# Substitutions in a minibinder against a small secreted fungal protein

The target was a small secreted protein from the Sordariomycetes, possibly a single domain of it. The site consisted mainly of beta strands and neighbouring loops, and the binder was a 65-residue miniprotein with two helices joined by a loop.

Target sequence: MQFKVAALFTALSASTALAAPVSVAAAEEWTLQGVTRTCDAADTTCAWSFSISTGAANTTAVPCPYVVNATASAPASQANGGPTACGAFTVLSGWSGQFGEGEGFTTLSIVDYPNKLIAYPAYKDTELADGATVSPDRSYPVQSLP

Starting binder sequence: DKKLIKERREKKVYKFAKGLISRAFNILIAPYLKQTDKEEEEIEELTEKLFQQFYKNLKEVFIDN

This is the structural model for those sequences.
């Protein structure tokens, strides 16, 4: 039985017309806007500030004040942080010095549980130095949660 | 040479990505997955996808940038 005949009986010979929808579902990116990290002189608290933009039309970037505190084993600028809620997003961070002195970096995990999405921003200590704003804003590919 | 240095940094990024994804998985992803009906094989495949994207992002920041 050919779909030509099935097309007369069901909209599912249009199932062959469905062969193209995947091209529209390309991975989205989230942009972290205006990223800064400011640590106090004692390095007991680092305040991150950024907004999360999904790029969706008619939406506003979500402001995210995100605080990392020192632990017994690490100053705030080298400590792990989160989880912290920023609107519908949950933010977690980890610091690594694995590449040696002066090459520290922070990775963030940002999760949108309602939409089942996650992204993994990363920033070098050097680009955050002295409270500098990361410029230009950086975008990160988004992945689906299982 | 430049090729050897790049290869060494890629190996360090890979090892870091494996360790860090384990922490993010345990804190963010595993509690979420306990509320779903996903099979363990499916979870492993999705975890591998998340790792590859995470590794790609870190390479972009530290190797290719």
């Amino acid at each position: 039985m050919q779909f030509k005949v099935a097309a007369l009986f069901t909209a599912l010979s249009a199932s062959t017309a469905l062969a193209a929808p995947v091209s529209v579902a390309a991975a989205e990116e989230w942009t972290l806007q205006g990223v800064t990290r400011t640590c106090d002189a004692a390095d007991t608290t680092c305040a991150w500030s950024f907004s999360i933009s999904t790029g969706a039309a008619n939406t506003t970037a979500v402001p995210c004040p995100y605080v990392v505190n020192a632990t017994a084993s690490a100053p705030a600028s080298q400590a792990n942080g989160g989880p912290t809620a920023c609107g519908a997003f949950t933010v977690l961070s980890g610091w690594s010095g694995q590449f040696g002195e002066g090459e520290g970096f922070t990775t963030l995990s940002i999760v949108d549980y309602p939409n089942k999405l996650i992204a993994y921003p990363a920033y070098k200590d050097t680009e955050l130095a002295d409270g500098a704003t990361v410029s230009p804003d950086r975008s990160y590919p988004v992945q689906s949660l299982p | 040479d430049k090729k050897l240095i790049k290869e060494r940094r890629e190996k360090k990024v890979y090892k870091f990505a494996k360790g860090l994804i384990s922490r993010a998985f345990n804190i963010l992803i595993a509690p979420y997955l306990k509320q779903t009906d996903k099979e363990e094989e499916e979870i492993e495949e999705l975890t591998e996808k998340l790792f590859q994207q995470f590794y790609k992002n870190l390479k972009e920041v530290f190797i290719d940038n």

All structures and outcomes here were computed, and none was measured at the bench. Each variant was made from the best design so far and compared with it. Initially that was the starting design, which could not be placed reliably on the target.

## Tyr32Phe

Predicted binding to the target was impaired under Tyr32Phe. The substitution removed a hydroxyl from the binder's first helix, but neither version had a dependable placement, so no contact explained the loss.

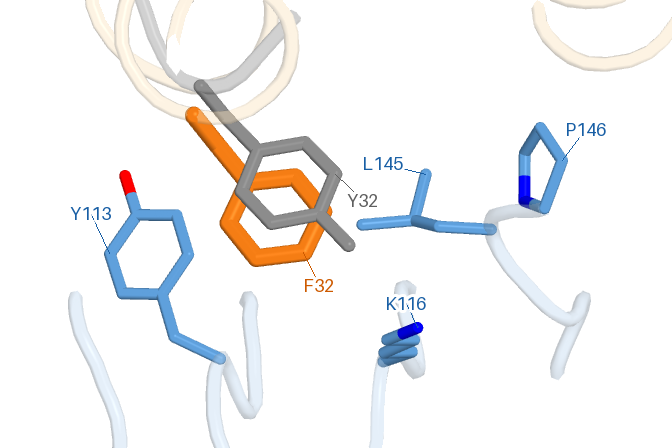
Tyr32Phe, with the old side chain in gray, the new one in orange, and target Tyr113, Lys116, Leu145 and Pro146 in blue. Throughout, dashed lines are the polar contacts of just the one model drawn; the text goes by what most predictions agree on, which may be fewer bonds.

## Gln53Leu

Gln53Leu left the binder about equally potent in the prediction. Exchanging an amide for a hydrocarbon on the second helix left the binding mode unresolved, and the substitution was not kept.

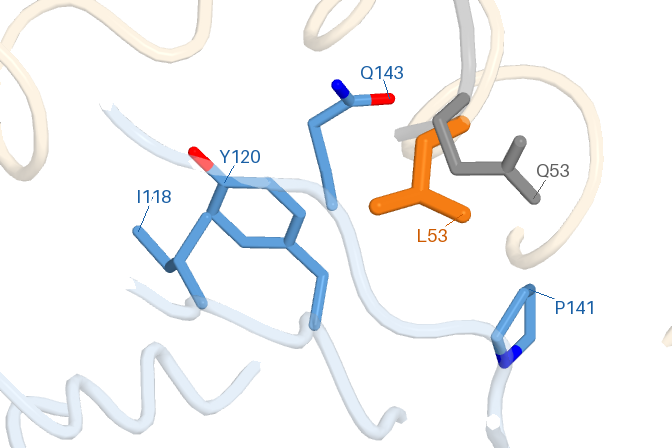
Gln53Leu with target Ile118, Tyr120, Pro141 and Gln143.

## Phe16Leu + Leu33Tyr

In the Phe16Leu + Leu33Tyr variant, the modelled hold on the target was essentially unchanged. A defined arrangement did emerge: on the first helix, Leu16 lay against target Gln98 and Phe105, while Tyr33 touched target Pro146 and hydrogen-bonded to its backbone. These contacts brought no clear advantage, and the starting design stayed.

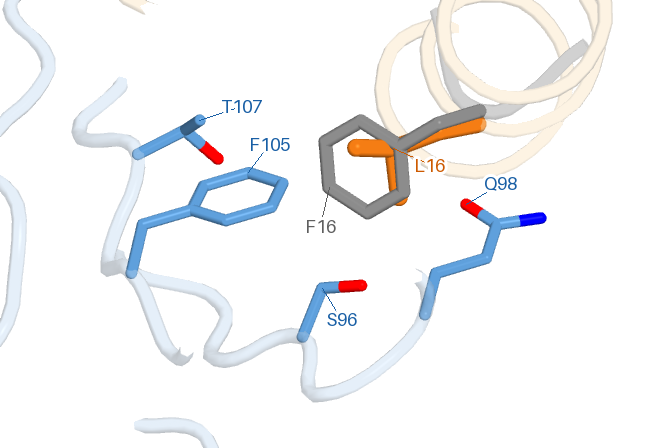
Phe16Leu with target Ser96, Gln98, Phe105 and Thr107.

## Leu58Lys

Computed binding was preserved under Leu58Lys, which put a charge on the second helix and was not retained. With both versions poorly placed, the tie said little about whether lysine would suit a formed interface.

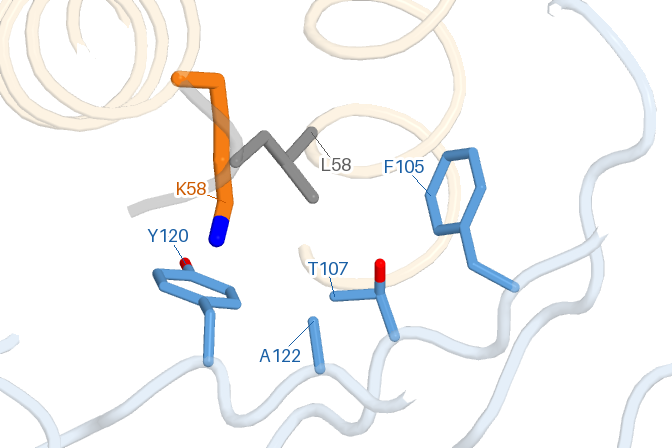
Leu58Lys with target Phe105, Thr107, Tyr120 and Ala122.

## Arg23Gln

Arg23Gln was predicted to make the binder less potent. This first-helix side chain became shorter and lost its positive charge, but without a trustworthy complex the cause remained open.

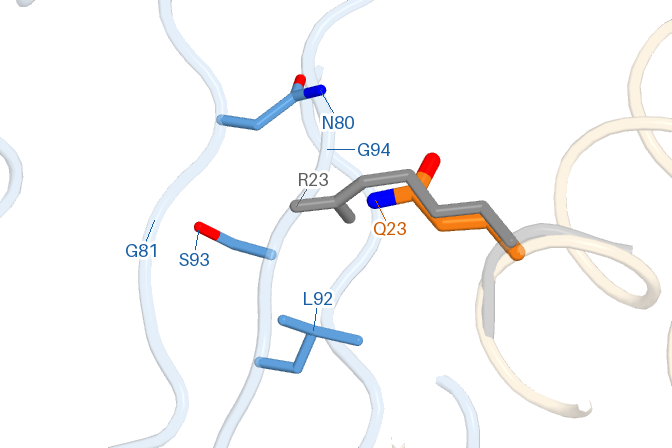
Arg23Gln with target Asn80, Leu92 and Ser93.

## Leu28Ile

In the Leu28Ile variant, the expected hold was weaker. Isoleucine branches nearer the backbone and generally favors helices less than leucine does. That may have mattered in the first helix, though no reliable contacts were available to judge.

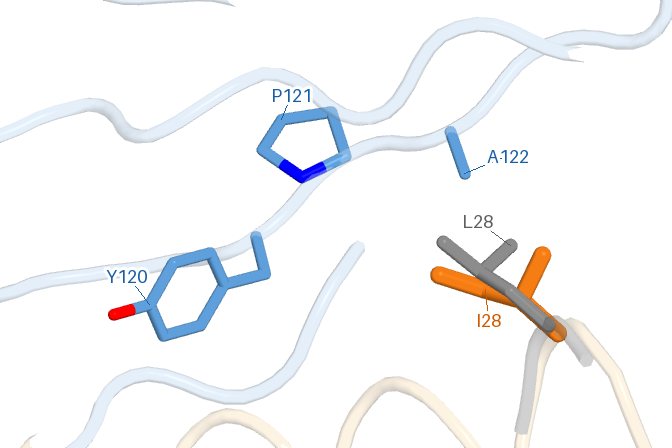
Leu28Ile, with the old binder superimposed on the new pose, beside target Tyr120, Pro121 and Ala122.

## Arg23His

Modelled binding was impaired under Arg23His, and the placement stayed uncertain. Like glutamine, histidine is shorter than arginine and largely neutral, suggesting that reach or charge mattered here.

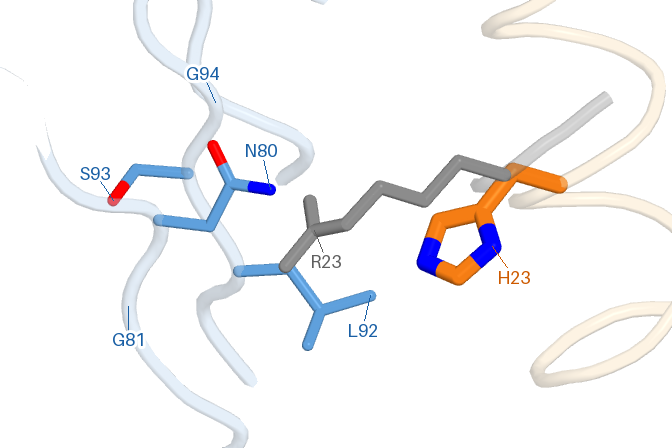
Arg23His with target Asn80, Leu92 and Ser93.

## Leu50Asn + Phe54Met

Leu50Asn + Phe54Met rendered the binder far more potent in the prediction, and this became the best design so far. The second helix now had a defined seat. Its Asn50 hydrogen-bonded to target Tyr120 and the backbone of Ser144, and nestled against Tyr120, Gln143 and Pro146. Binder Met54 also leaned on that tyrosine.

An amide can satisfy polar groups that leucine cannot, and flexible methionine may fit beside a ring more easily than phenylalanine. Because the substitutions came together, neither could take sole credit.

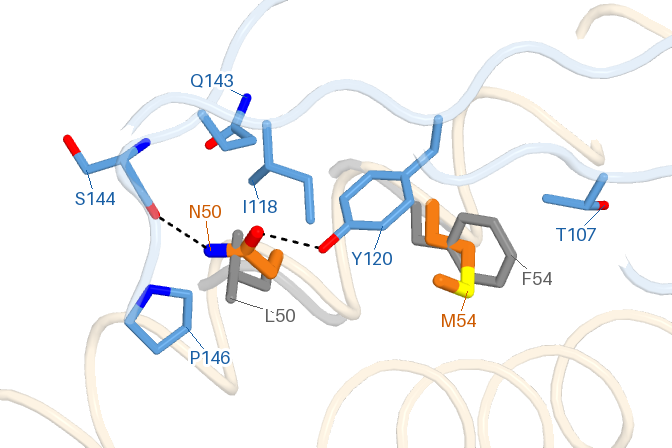
Leu50Asn + Phe54Met with target Thr107, Tyr120, Gln143, Ser144 and Pro146.

## Lys12Ser

In the Lys12Ser variant, the computed hold was about the same. Serine kept this first-helix position against target Phe99 and hydrogen-bonded to target Gln98 through its side chain and backbone. Such bonds may merely replace those made with water, and lysine stayed.

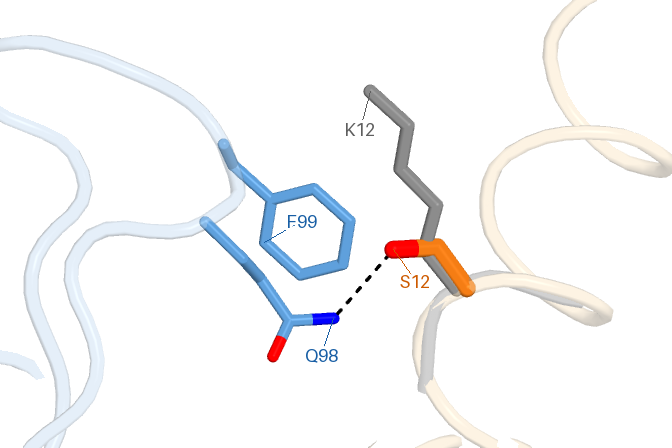
Lys12Ser with target Gln98 and Phe99.

## Arg9Ala + Phe62Tyr

Predicted binding was preserved under Arg9Ala + Phe62Tyr. On the first helix, alanine gave up a salt bridge to target Glu103 and contact with Phe99. On the second, tyrosine still met target Phe99 and Lys124 but lost Phe105, while binder Val61 reached target Tyr123. The changes may have been minor or offsetting, and neither substitution was kept.

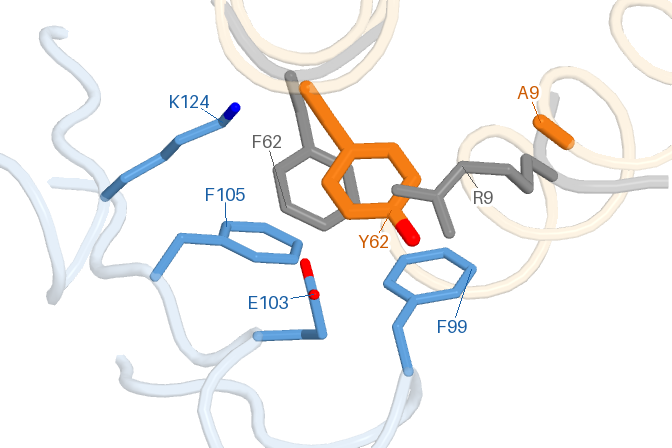
Arg9Ala + Phe62Tyr with target Phe99, Glu103, Phe105 and Lys124.

## Phe16Ile

Phe16Ile increased the binder's predicted potency and was carried forward. Phenylalanine had touched target Ser96, Gln98 and Phe105; isoleucine exchanged Ser96 for Phe99. Further along the first helix, binder Leu20 switched from target Thr107 to Phe105, and binder Ile21 reached target Tyr120. The smaller side chain perhaps let the helix settle better against these aromatic rings.

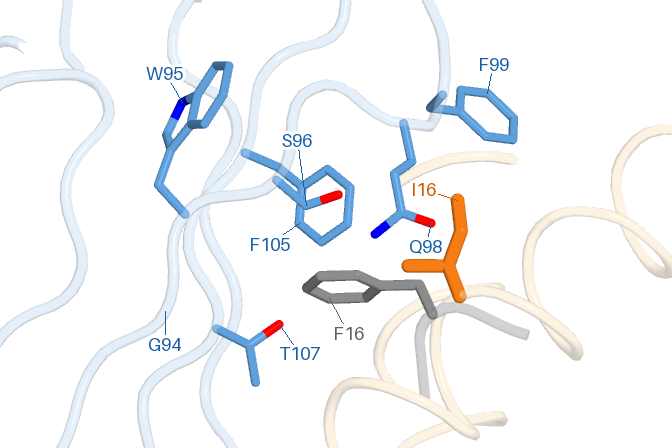
Phe16Ile with target Ser96, Gln98, Phe99, Phe105 and Thr107.

## Leu58His

In the Leu58His variant, the modelled hold was far weaker. Leucine had rested on target Phe105, and with histidine the binder could no longer be placed with confidence. A polar ring probably suited this hydrophobic contact poorly. The earlier tie with lysine had come when there was no settled interface to lose.

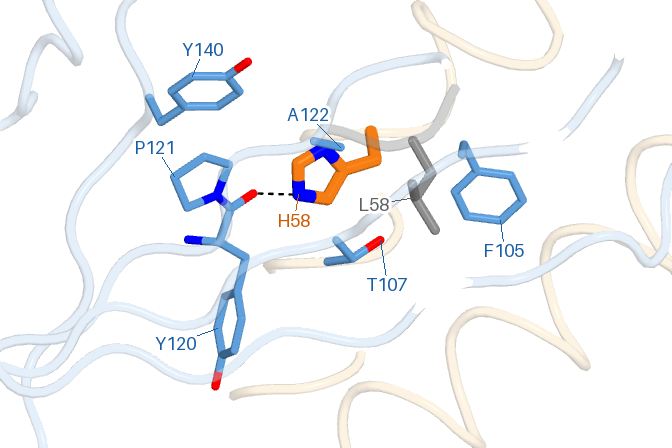
Leu58His with target Phe105, Thr107, Tyr120 and Ala122.

## Asn50His

Computed binding was severely impaired under Asn50His. Histidine kept the hydrogen bonds to target Tyr120 and the Ser144 backbone but lost contact with Pro146. Binder Tyr32 picked up that proline, and binder Leu28 met target Ser109. The larger ring may have fitted awkwardly, although the contacts alone did not explain so large a drop.

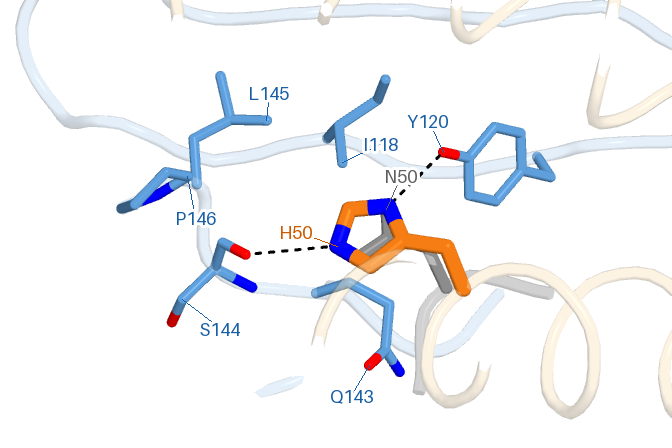
Asn50His with target Tyr120, Gln143, Ser144 and Pro146.

## Arg23Tyr + Lys38Trp

Arg23Tyr + Lys38Trp was expected to make the binder far less potent. Tyrosine still touched target Asn80 and Leu92 but lacked arginine's hydrogen bond to the Ser93 backbone. In the binder's loop, tryptophan found no lasting partner, whereas lysine had touched target Pro146. New contacts from binder Leu28 and Leu33 to target Ser109 and Pro146, respectively, did not compensate. Either substitution could have been responsible.

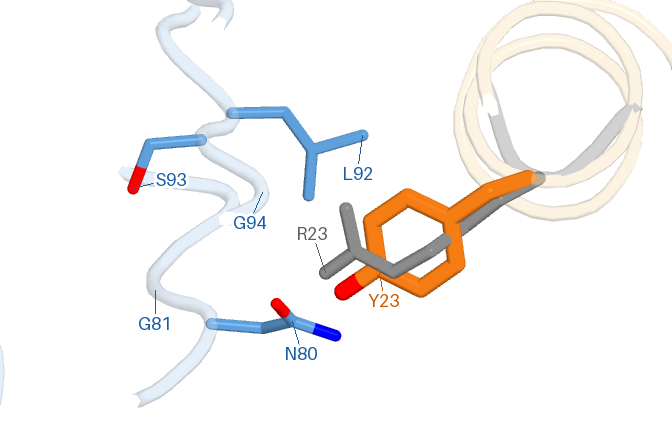
Arg23Tyr with target Asn80, Leu92 and Ser93.

## Ala24His + Gln53Met

In the Ala24His + Gln53Met variant, the predicted hold was roughly unchanged. Alanine on the first helix had only grazed target Leu92 and Ser109; histidine pressed against these, Thr107 and Leu108, and hydrogen-bonded to Ser109. Methionine kept target Pro141 and gained Tyr120 but lost glutamine's contact and hydrogen bond with Gln143. Gains and losses may have cancelled, and the pair was set aside.

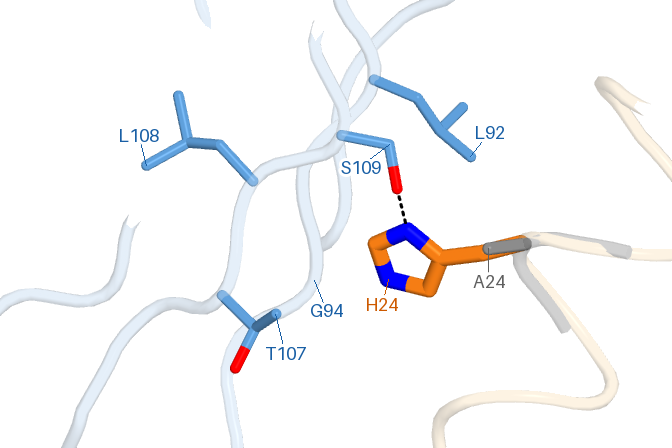
Ala24His with target Leu92, Thr107, Leu108 and Ser109.

## Arg9Trp

Modelled binding was preserved under Arg9Trp, which was not adopted. Tryptophan maintained contact with target Phe99 without the salt bridge to Glu103. Together with the earlier alanine variant, this suggested that the bridge contributed little.

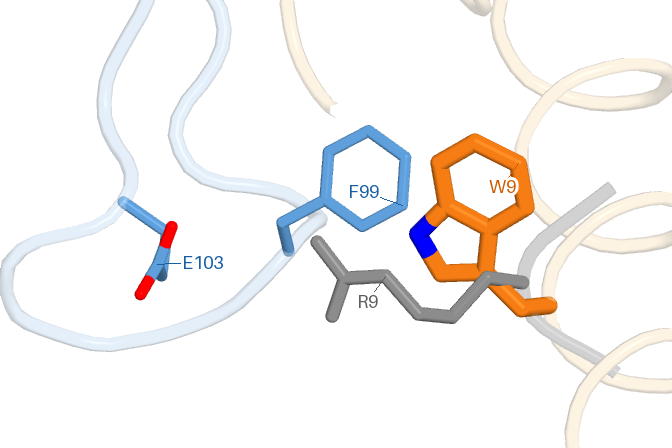
Arg9Trp with target Phe99 and Glu103.

## Val13Leu

Val13Leu made the binder more potent in the prediction and was kept. Both side chains met target Phe99 from the first helix. Binder Lys12 gained packing against target Gln98, while binder Leu20 lost target Phe105. Leucine's longer reach and greater preference for helices may have improved an existing contact.

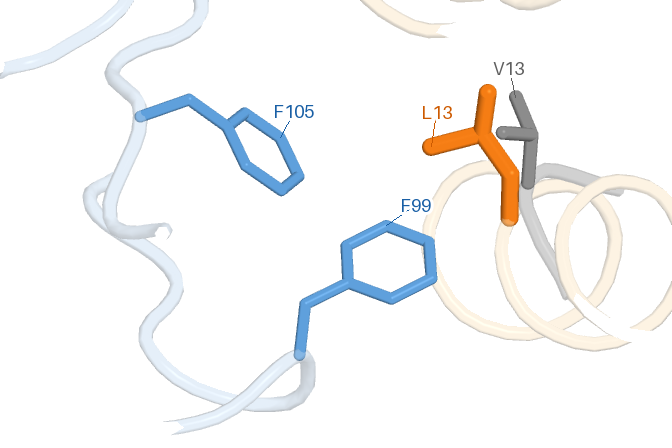
Val13Leu with target Phe99 and Phe105.

## Asn50Thr

In the Asn50Thr variant, the computed hold was far weaker. Threonine still touched and hydrogen-bonded to target Tyr120, but lost Gln143, Pro146 and the bond to the Ser144 backbone. It was probably too short to bridge from the tyrosine to the target's C-terminal segment.

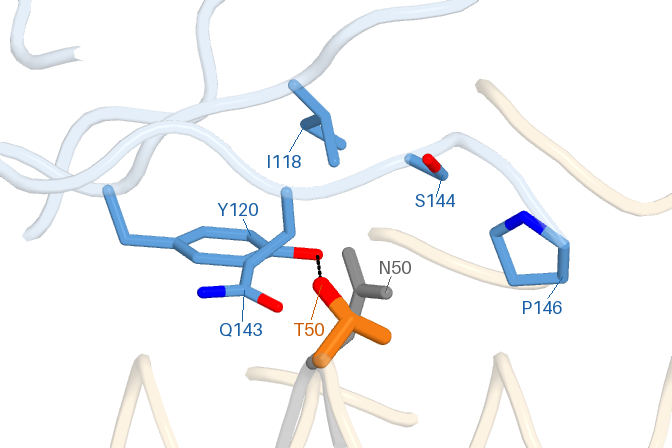
Asn50Thr with target Tyr120, Gln143, Ser144 and Pro146.

## Asn50His + Asn57Arg

Predicted binding was greatly impaired under Asn50His + Asn57Arg. Histidine retained asparagine's hydrogen bonds but no longer packed against target Tyr120. Arginine traded a hydrogen bond to that residue's backbone for contact with target Tyr140 and Pro141. Further along the second helix, Leu58, Val61 and Phe62 lost target Phe105, Ala122 and Phe99, respectively, suggesting a displaced helix. Since Asn50His had fared badly alone, arginine's share remained unknown.

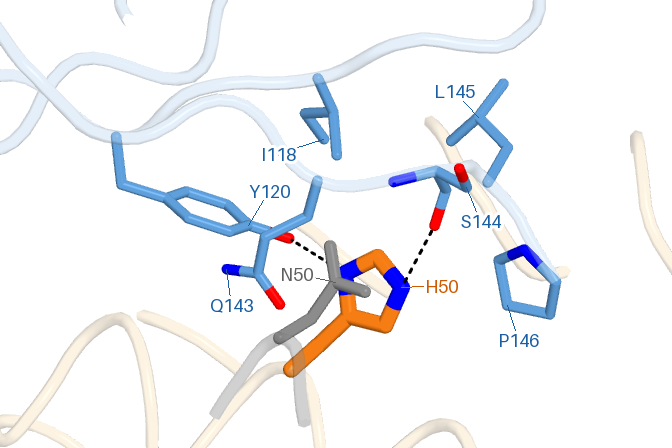
Asn50His with target Ile118, Tyr120, Gln143, Ser144 and Pro146.

## The resulting design and the target's preferences

The best design overall carried Val13Leu + Phe16Ile + Leu50Asn + Phe54Met. It had a confidently modelled interface and far better predicted binding than the start.

Final binder sequence: DKKLIKERREKKLYKIAKGLISRAFNILIAPYLKQTDKEEEEIEELTEKNFQQMYKNLKEVFIDN

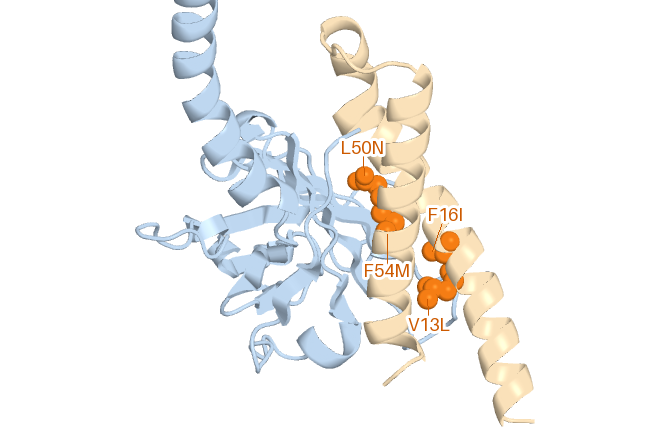
The final complex, with the target in pale blue, the binder in pale orange and side chains that differ from the start as orange spheres.

The predictions most clearly favored asparagine at binder position 50, linking target Tyr120 to the Ser144 backbone while fitting against Gln143 and Pro146. Binder Met54 and Asn57 accompanied it at that tyrosine, though their separate contributions were not established.

Around target Phe99 and Phe105, the predictions favored aliphatic side chains: leucine at binder positions 13 and 58 and isoleucine at 16. Arginine was preferred at binder position 23, where it reached the backbone of target Ser93, whereas position 9 tolerated very different residues.

The choices to avoid, by these predictions, were histidine or threonine at binder position 50, histidine at 58, and the tested replacements for Arg23. Extra contacts alone did not ensure a gain; this target appeared to favor a precisely sized amide beside Tyr120 and well-fitted hydrophobic side chains against its phenylalanines.